The surface this binder covers is a helix lying beside several strands, closed off at one edge by loops. It belongs to an XdhC/CoxI family protein from Alphaproteobacteria, and the binder is a 63-residue minibinder. Everything below, structures and outcomes alike, reports how a prediction model sees the interface; nothing was measured in a lab.

Target sequence: MNYDELNPIHVANGWRESGIECALATVINTWGSSPRPVGSQMVINVNGNFSGSVSGGCIETSVVSEALEVIKFKKSKMLEYNVTNKSAWDVGLTCGGRVNVYLEPIE

Starting binder: MSSKESLIKLLLKRLEKIEKFIDEMEKKIENGEGDEKDKEDLKLAKQYPGSIIIKQLKELLKQ

The two are predicted to dock like this:
């Protein structure tokens, strides 16, 4: 079983099977010095727990907040973030760019 | 019942939902109700999310 590209999907499936609502975020486009490549994923459940990453720490808090709304309304969203050096400094990363994230409810 | 079967069903359901998302965005823009962000979002949605899901399906089926 592949763990790098499938780990958030495995977590999402496990939560779904357990009746725990969740949403899945996928990096679909990047511009500049983004710390995570296209295809990177992060799954967020209704309790605010998450697995995976879309930015290595730069935008995850905002993505969690948006995911709770996506879970509530069952409606996919396309998000755009400007990743800043402040967030990167906190986790030892160099971030400077724009990232687009597709956020979808897992049903 | 297996985790693999359940995961494949999840991924297939996601493909159906991304197709619906695209159809809804196309209708919004064709009706003159979309803004510049909606147009860019549609372009990205057509290029990326489905291909990532298909890659994940192919990886699972190799096993």
């Amino acid at each position: 079983m592949n763990y790098d590209e499938l780990n958030p999907i495995h977590v999402a499936n496990g939560w779904r099977e357990s009746g725990i609502e969740c949403a899945l975020a996928t990096v679909i486009n990047t511009w500049g010095s983004s710390p995570r490549p296209v295809g990177s994923q992060m799954v967020i459940n209704v309790n605010g727990n998450f697995s995976g990453s879309v930015s290595g720490g730069c935008i995850e808090t905002s993505v969690v907040s948006e995911a709770l709304e996506v879970i509530k309304f069952k409606k996919s969203k396309m998000l755009e973030y400007n990743v800043t050096n402040k967030s990167a400094w906190d986790v030892g990363l160099t971030c400077g760019g724009r990232v687009n994230v597709y956020l979808e409810p897992i049903e | 019942m297996s985790s693999k079967e359940s995961l494949i069903k999840l991924l297939l359901k996601r493909l159906e939902k991304i197709e619906k998302f695209i159809d809804e965005m196309e209708k919004k823009i064709e009706n003159g109700e979309g803004d510049e962000k909606d147009k860019e979002d549609l372009k990205l949605a057509k290029q990326y999310p489905g291909s990532i899901i298909i890659k994940q399906l192919k990886e699972l089926l190799k096993q």

In the starting model, two binder helices did the work. Helix 1 ran from S6, hydrogen-bonded to the target's N13, R16 and E17, through L7 and L10 beside target helix residues such as I9 and N13, to R14 and K17, which formed salt bridges with the target's E104 and E107. Further along, F21 met S76, M78 and Y102. Helix 2 laid L44, Y48 and P49 over the strands around the target's I28. This was the first working design, and each trial below changed the best design so far.

Trial 1 combined R14V, L44F, Y48H and P49Q. On the binder, R14 had touched the target's I9, L24 and E104, with a salt bridge to E104; L44 had covered I28, N29 and N100; Y48 had touched I28, and P49 both I28 and Y102. The predicted affinity of this variant probably sank far below the working design's, which stayed unchanged. The binder shifted in the model: V14 met only T26, H48 made slight contact with V38, and F44 and Q49 found no lasting partner. One likely factor is that uncharged valine cannot form the salt bridge to E104.

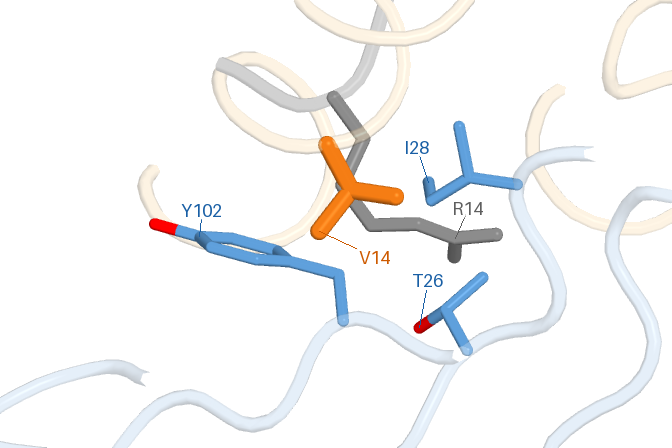
R14V near the target's T26, I28 and Y102, with the old side chain in gray, the new one in orange and the target's residues in blue. In every panel, a dashed line is a polar contact in that particular model; the text follows the consensus of the predictions, so the two can differ.

Trial 2 paired D41W with E59Q, both on helix 2. D41 had rested against the target's M78, while E59 had only grazed L6. All told, the variant was predicted to bind the target much more weakly, so neither change was kept. The model gave no trustworthy placement for either new residue. Perhaps bulky tryptophan suited the small space of D41 poorly, but the contacts cannot confirm it.

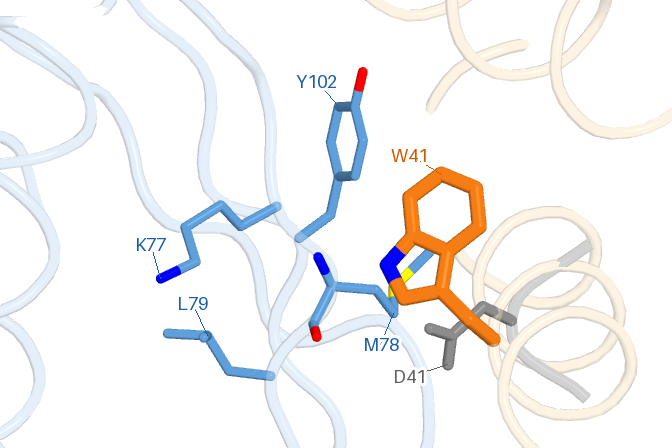
D41W beside the target's K77, M78, L79 and Y102.

Trial 3 brought L7W, K17L, K37T and D41R. L7 had nestled against the target's I9, H10 and N13; K17 had touched P105 and bridged to E107; K37 had brushed M78, and D41 had rested on it. This form of the binder was predicted to grip the target far less tightly, and the working design stood. No new contact could be read with confidence. Leucine at 17 has no charge to offer E107, which may be part of the loss.

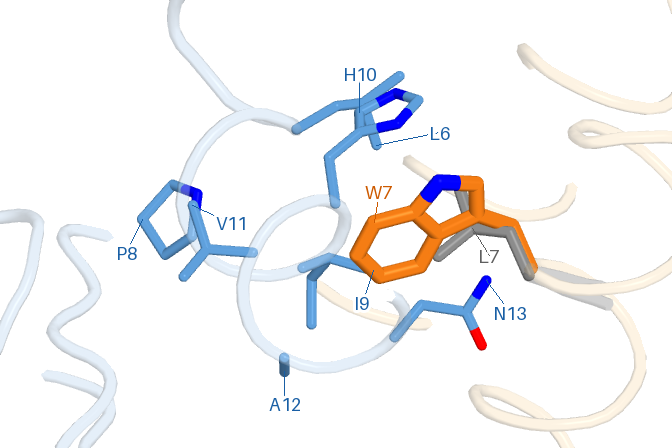
L7W against the target's helix, with L6, P8, I9, H10, V11, A12 and N13 drawn.

Trial 4 changed S6Y, F21I, Q56N and E59F. S6 had held its hydrogen bonds to N13, R16 and E17, and its backbone had made one to R16 as well. F21 had covered S76, M78 and Y102; Q56 had touched L6 and hydrogen-bonded to Q41; E59 had barely met L6. Put simply, these changes were predicted to make the binder stick to the target much less tightly, and they were dropped. The new side chains could not be placed reliably. Tyrosine is far larger than serine, so crowding at position 6 is a plausible cause.

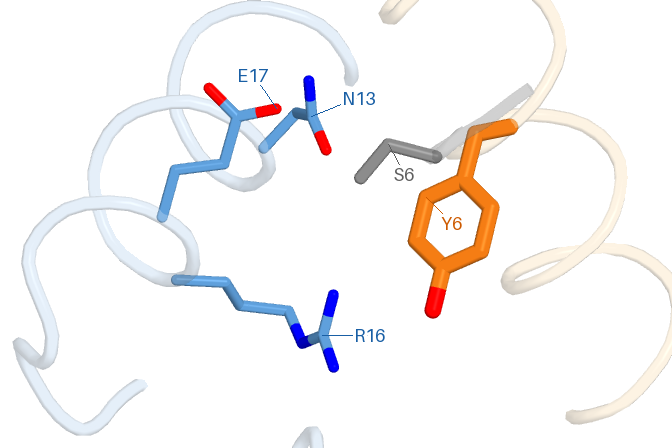
S6Y facing the target's N13, R16 and E17.

Trial 5 was confined to the start of helix 1: S6P and L7P. S6 was the hydrogen-bonding residue just described, and L7 sat on I9, H10 and N13. The variant's predicted affinity probably fell far below the working design's, which was retained. The model offered no dependable contacts for either proline. Proline's side chain cannot make the hydrogen bonds that serine's did, which probably hurt.

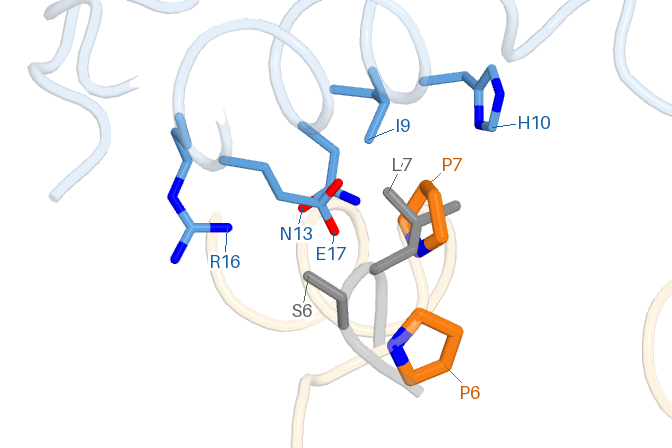
S6P and L7P near the target's I9, H10, N13, R16 and E17.

Trial 6 joined L10Y, K13A, Y48D and L60I. L10 had packed among I9, N13, R16 and I106; K13 had hydrogen-bonded to the backbone of E107; Y48 had lain on I28, and L60 had skimmed L6. All told, the variant was predicted to bind far more weakly, and nothing was carried forward. Its interface was too uncertain to read. Aspartate at 48 would set a charge against greasy I28, a likely penalty.

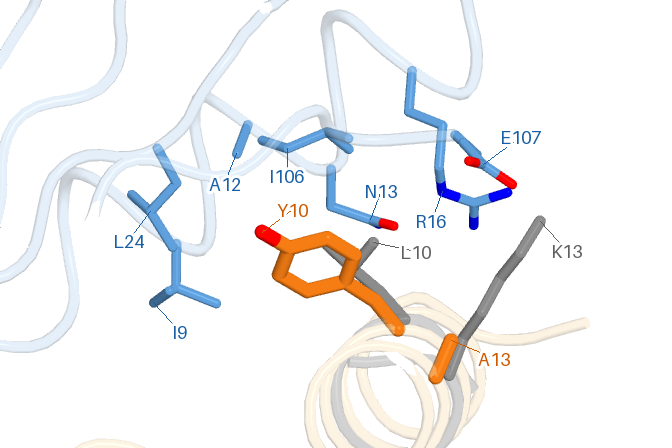
L10Y and K13A near the target's I9, A12, N13, R16, L24, I106 and E107.

Trial 7 made two changes, L7M and L44Y. L7 had contacted I9, H10 and N13, and L44 had contacted I28, N29 and N100. This form was predicted to grip the target more tightly, so both changes entered the working design. M7 kept the same three neighbors, as did Y44, which added a hydrogen bond to N29. K13 lost its bond to the backbone of E107. The contacts do not show which change brought the gain.

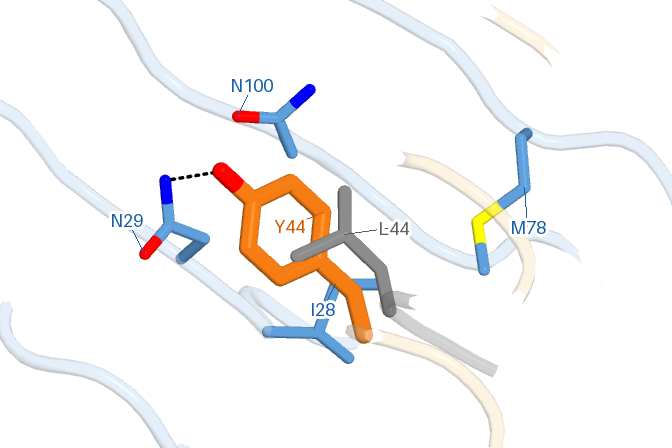
L44Y over the target's I28, N29, M78 and N100.

Trial 8 tested S6K, R14K, F21S and K55R. S6 had its hydrogen bonds to N13, R16 and E17; R14 touched L24, E104 and I106 and bridged to E104; F21 covered S76, M78 and Y102; K55 bridged to E5. Put simply, the set was predicted to make the binder stick much less tightly, and the working design was unchanged. No new contact was modelled with confidence. Serine lacks the greasy bulk that phenylalanine gave M78 and Y102, a probable contributor.

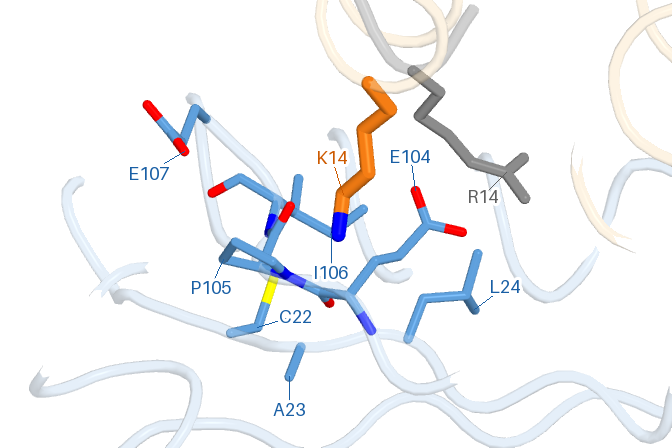
R14K near the target's C22, A23, L24, E104, P105, I106 and E107.

Trial 9 changed L10M and K17H. L10 had touched A12, N13, R16 and I106; K17 had touched P105 and E107, with a salt bridge to E107. The predicted affinity probably rose above the working design's, and both changes were adopted. M10 held its old neighbors and also reached I9, while H17 stayed on P105 and swapped the salt bridge for a hydrogen bond to E107. Methionine's longer, more flexible chain may explain the wider reach, though the two changes were not separated.

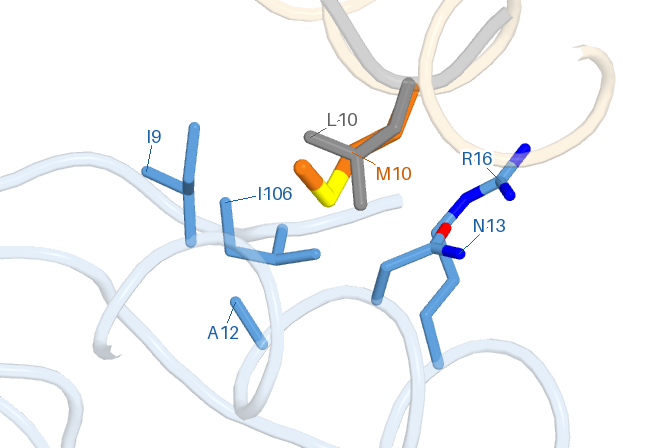
L10M among the target's I9, A12, N13, R16 and I106.

Trial 10 put Y44L together with E59V. Y44 had covered I28, N29 and N100 and hydrogen-bonded to N29; E59 had no steady contact. All told, the variant was predicted to bind the target no differently, so the working design kept Y44 and E59. L44 touched N29 and N100, and V59 met L6. The hydrogen bond to N29 therefore seems dispensable, unless V59 made up for its loss.

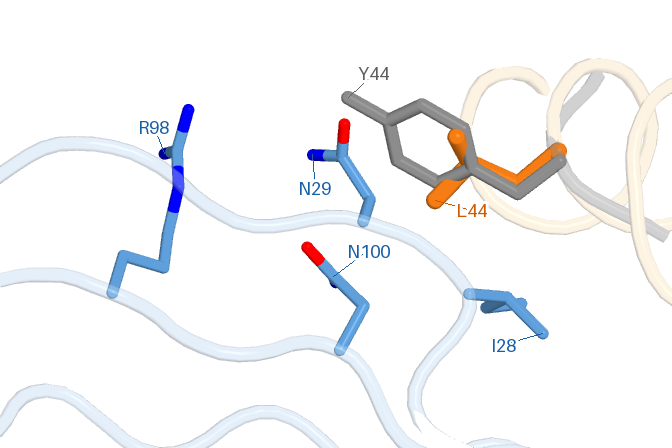
Y44L near the target's I28, N29, R98 and N100.

Trial 11 combined S6E, F21L, K55T and L60S. S6 had hydrogen-bonded to N13 and E17, and F21 had covered S76, K77, M78 and Y102; K55 and L60 had no lasting contacts. This form was predicted to grip the target far less tightly, and it was set aside. The model could not place the new residues securely. Glutamate at 6 would bring a negative charge near the target's own E17, a likely source of repulsion.

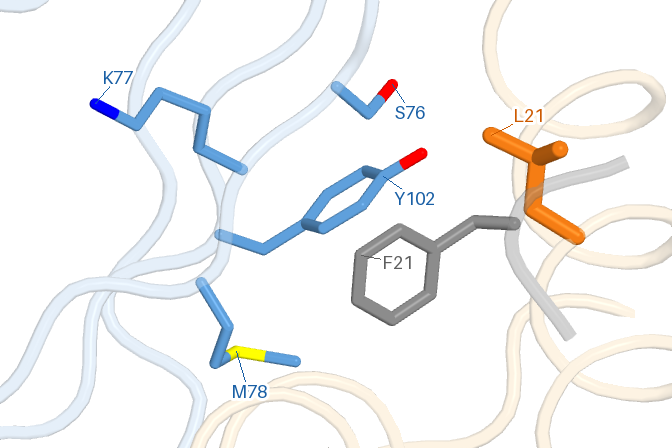
F21L near the target's S76, K77, M78 and Y102.

Trial 12 changed R14Q and F21E. R14 had touched L24, E104 and I106 and bridged to E104; F21 had the same four neighbors as before. Put simply, the pair was predicted to make the binder stick less tightly, and the working design remained. Q14 hydrogen-bonded to E104 and to the backbone of P105 and E107, while E21 bridged to K75 but kept only S76 of its former neighbors. Charged glutamate probably could not replace phenylalanine's greasy contacts with M78 and Y102.

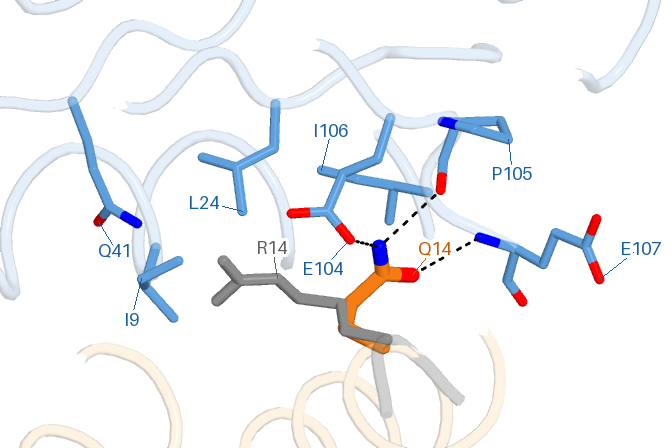
R14Q near the target's I9, L24, Q41, E104, P105, I106 and E107.

Trial 13 brought L11Y, Y44L, Y48H and P49R. L11 had no steady contact; Y44 had its three neighbors and the bond to N29; Y48 lay on I28 and V38, and P49 on I28 and Y102. The variant's predicted affinity probably rose far above the working design's, and all four changes were adopted. Y11 now met I9, L44 kept I28, N29 and N100, and H48 touched T26, I28 and Y102, while R49 had no steady partner. Tyrosine's larger ring may account for the new contact with I9, but no single change can claim the gain.

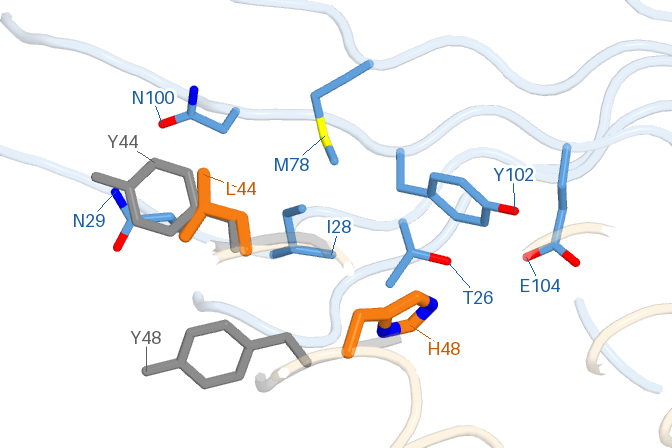
Y44L and Y48H over the target's T26, I28, N29, M78, N100, Y102 and E104.

Trial 14 paired R14Q with I18F. R14 had touched I9, E104 and I106 and bridged to E104, and I18 had rested on Y102. All told, the variant was predicted to bind much more weakly, and neither change was kept. Q14 hydrogen-bonded to E104 and to the backbone of P105, F18 scarcely reached Y102, and M10, L44 and H48 each lost a neighbor. Neutral glutamine cannot keep the salt bridge, which may have mattered even though R49 gained one to E104.

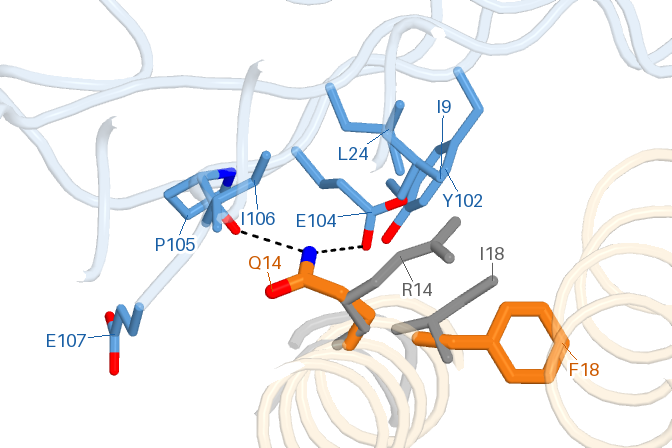
R14Q and I18F near the target's I9, L24, Y102, E104, P105, I106 and E107.

Trial 15 changed S2T and Q63N, in the loose ends of the chain, where neither residue had touched the target. This form was predicted to grip the target just as tightly, and the working design was left as it was. T2 and N63 made no steady contact either, which fits the lack of effect.

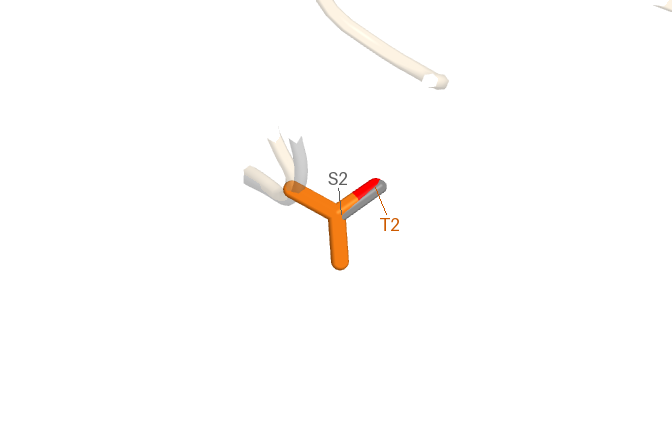
S2T at the binder's start, with no target residue close enough to draw.

Trial 16 joined M10L, K13S, R14K and F21M. M10 had touched I9, A12, N13, R16 and I106; K13 had lain on E107; R14 had its salt bridge and contacts with I9 and I106; F21 had covered S76, K77 and M78. Put simply, the set was predicted to make the binder stick much less tightly, and it was rejected. L10 lost A12 and R16, S13 touched nothing steadily, and M21 moved to I28, M78 and Y102. K14 kept the bridge to E104 but lost I9 and I106, so charge alone may not be enough there.

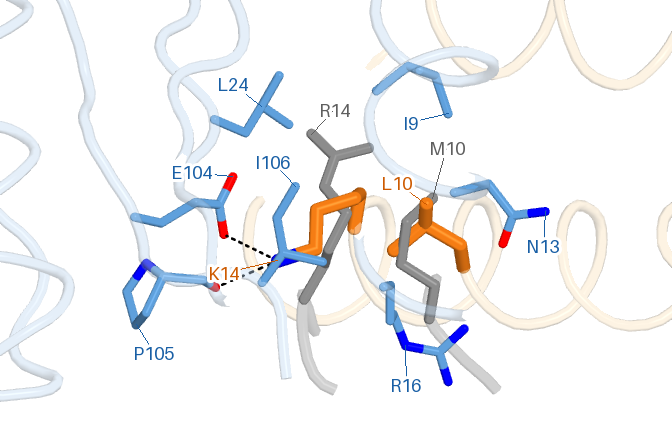
M10L and R14K near the target's I9, N13, R16, L24, E104, P105 and I106.

The overall best was thus the design from trial 13, predicted to bind far better than the start. It carried L7M, L10M, L11Y, K17H, Y48H and P49R, with position 44 back to leucine.

Final binder: MSSKESMIKMYLKRLEHIEKFIDEMEKKIENGEGDEKDKEDLKLAKQHRGSIIIKQLKELLKQ

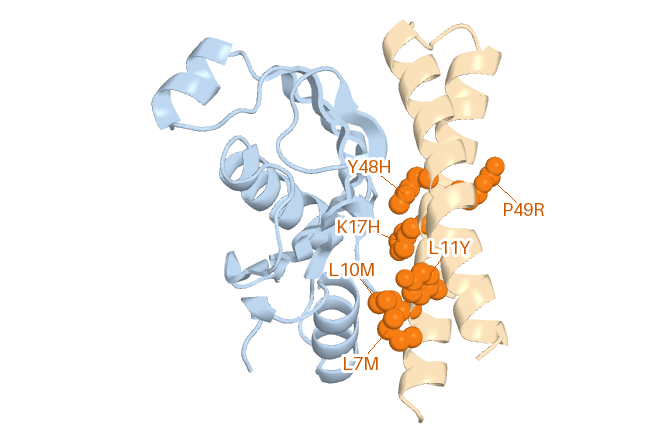
The whole final complex, with the target in pale blue, the binder in pale orange and the side chains that differ from the start as orange spheres.

For this target, the predictions favor a first helix that lays flexible, greasy side chains along the target's helix: methionine at 7 and 10, with tyrosine at 11 reaching I9. Position 6 seems to want a small hydrogen-bonding residue such as serine; tyrosine, proline, lysine and glutamate there all came in losing sets. Arginine at 14 looks valuable for pairing charge with E104 and contact with I106, since valine, lysine and glutamine never accompanied a gain. Histidine at 17 appears to suit P105 and E107, and phenylalanine at 21 the patch around S76 and M78. On the second helix, 44 accepts leucine or tyrosine over I28, N29 and N100, and histidine at 48 can work, though it also appeared in a losing set. The predictions advise against proline at 6 and 7, extra charge facing I28, and replacing D41. Most of these changes were tried in company, so each lesson is a lead to test alone.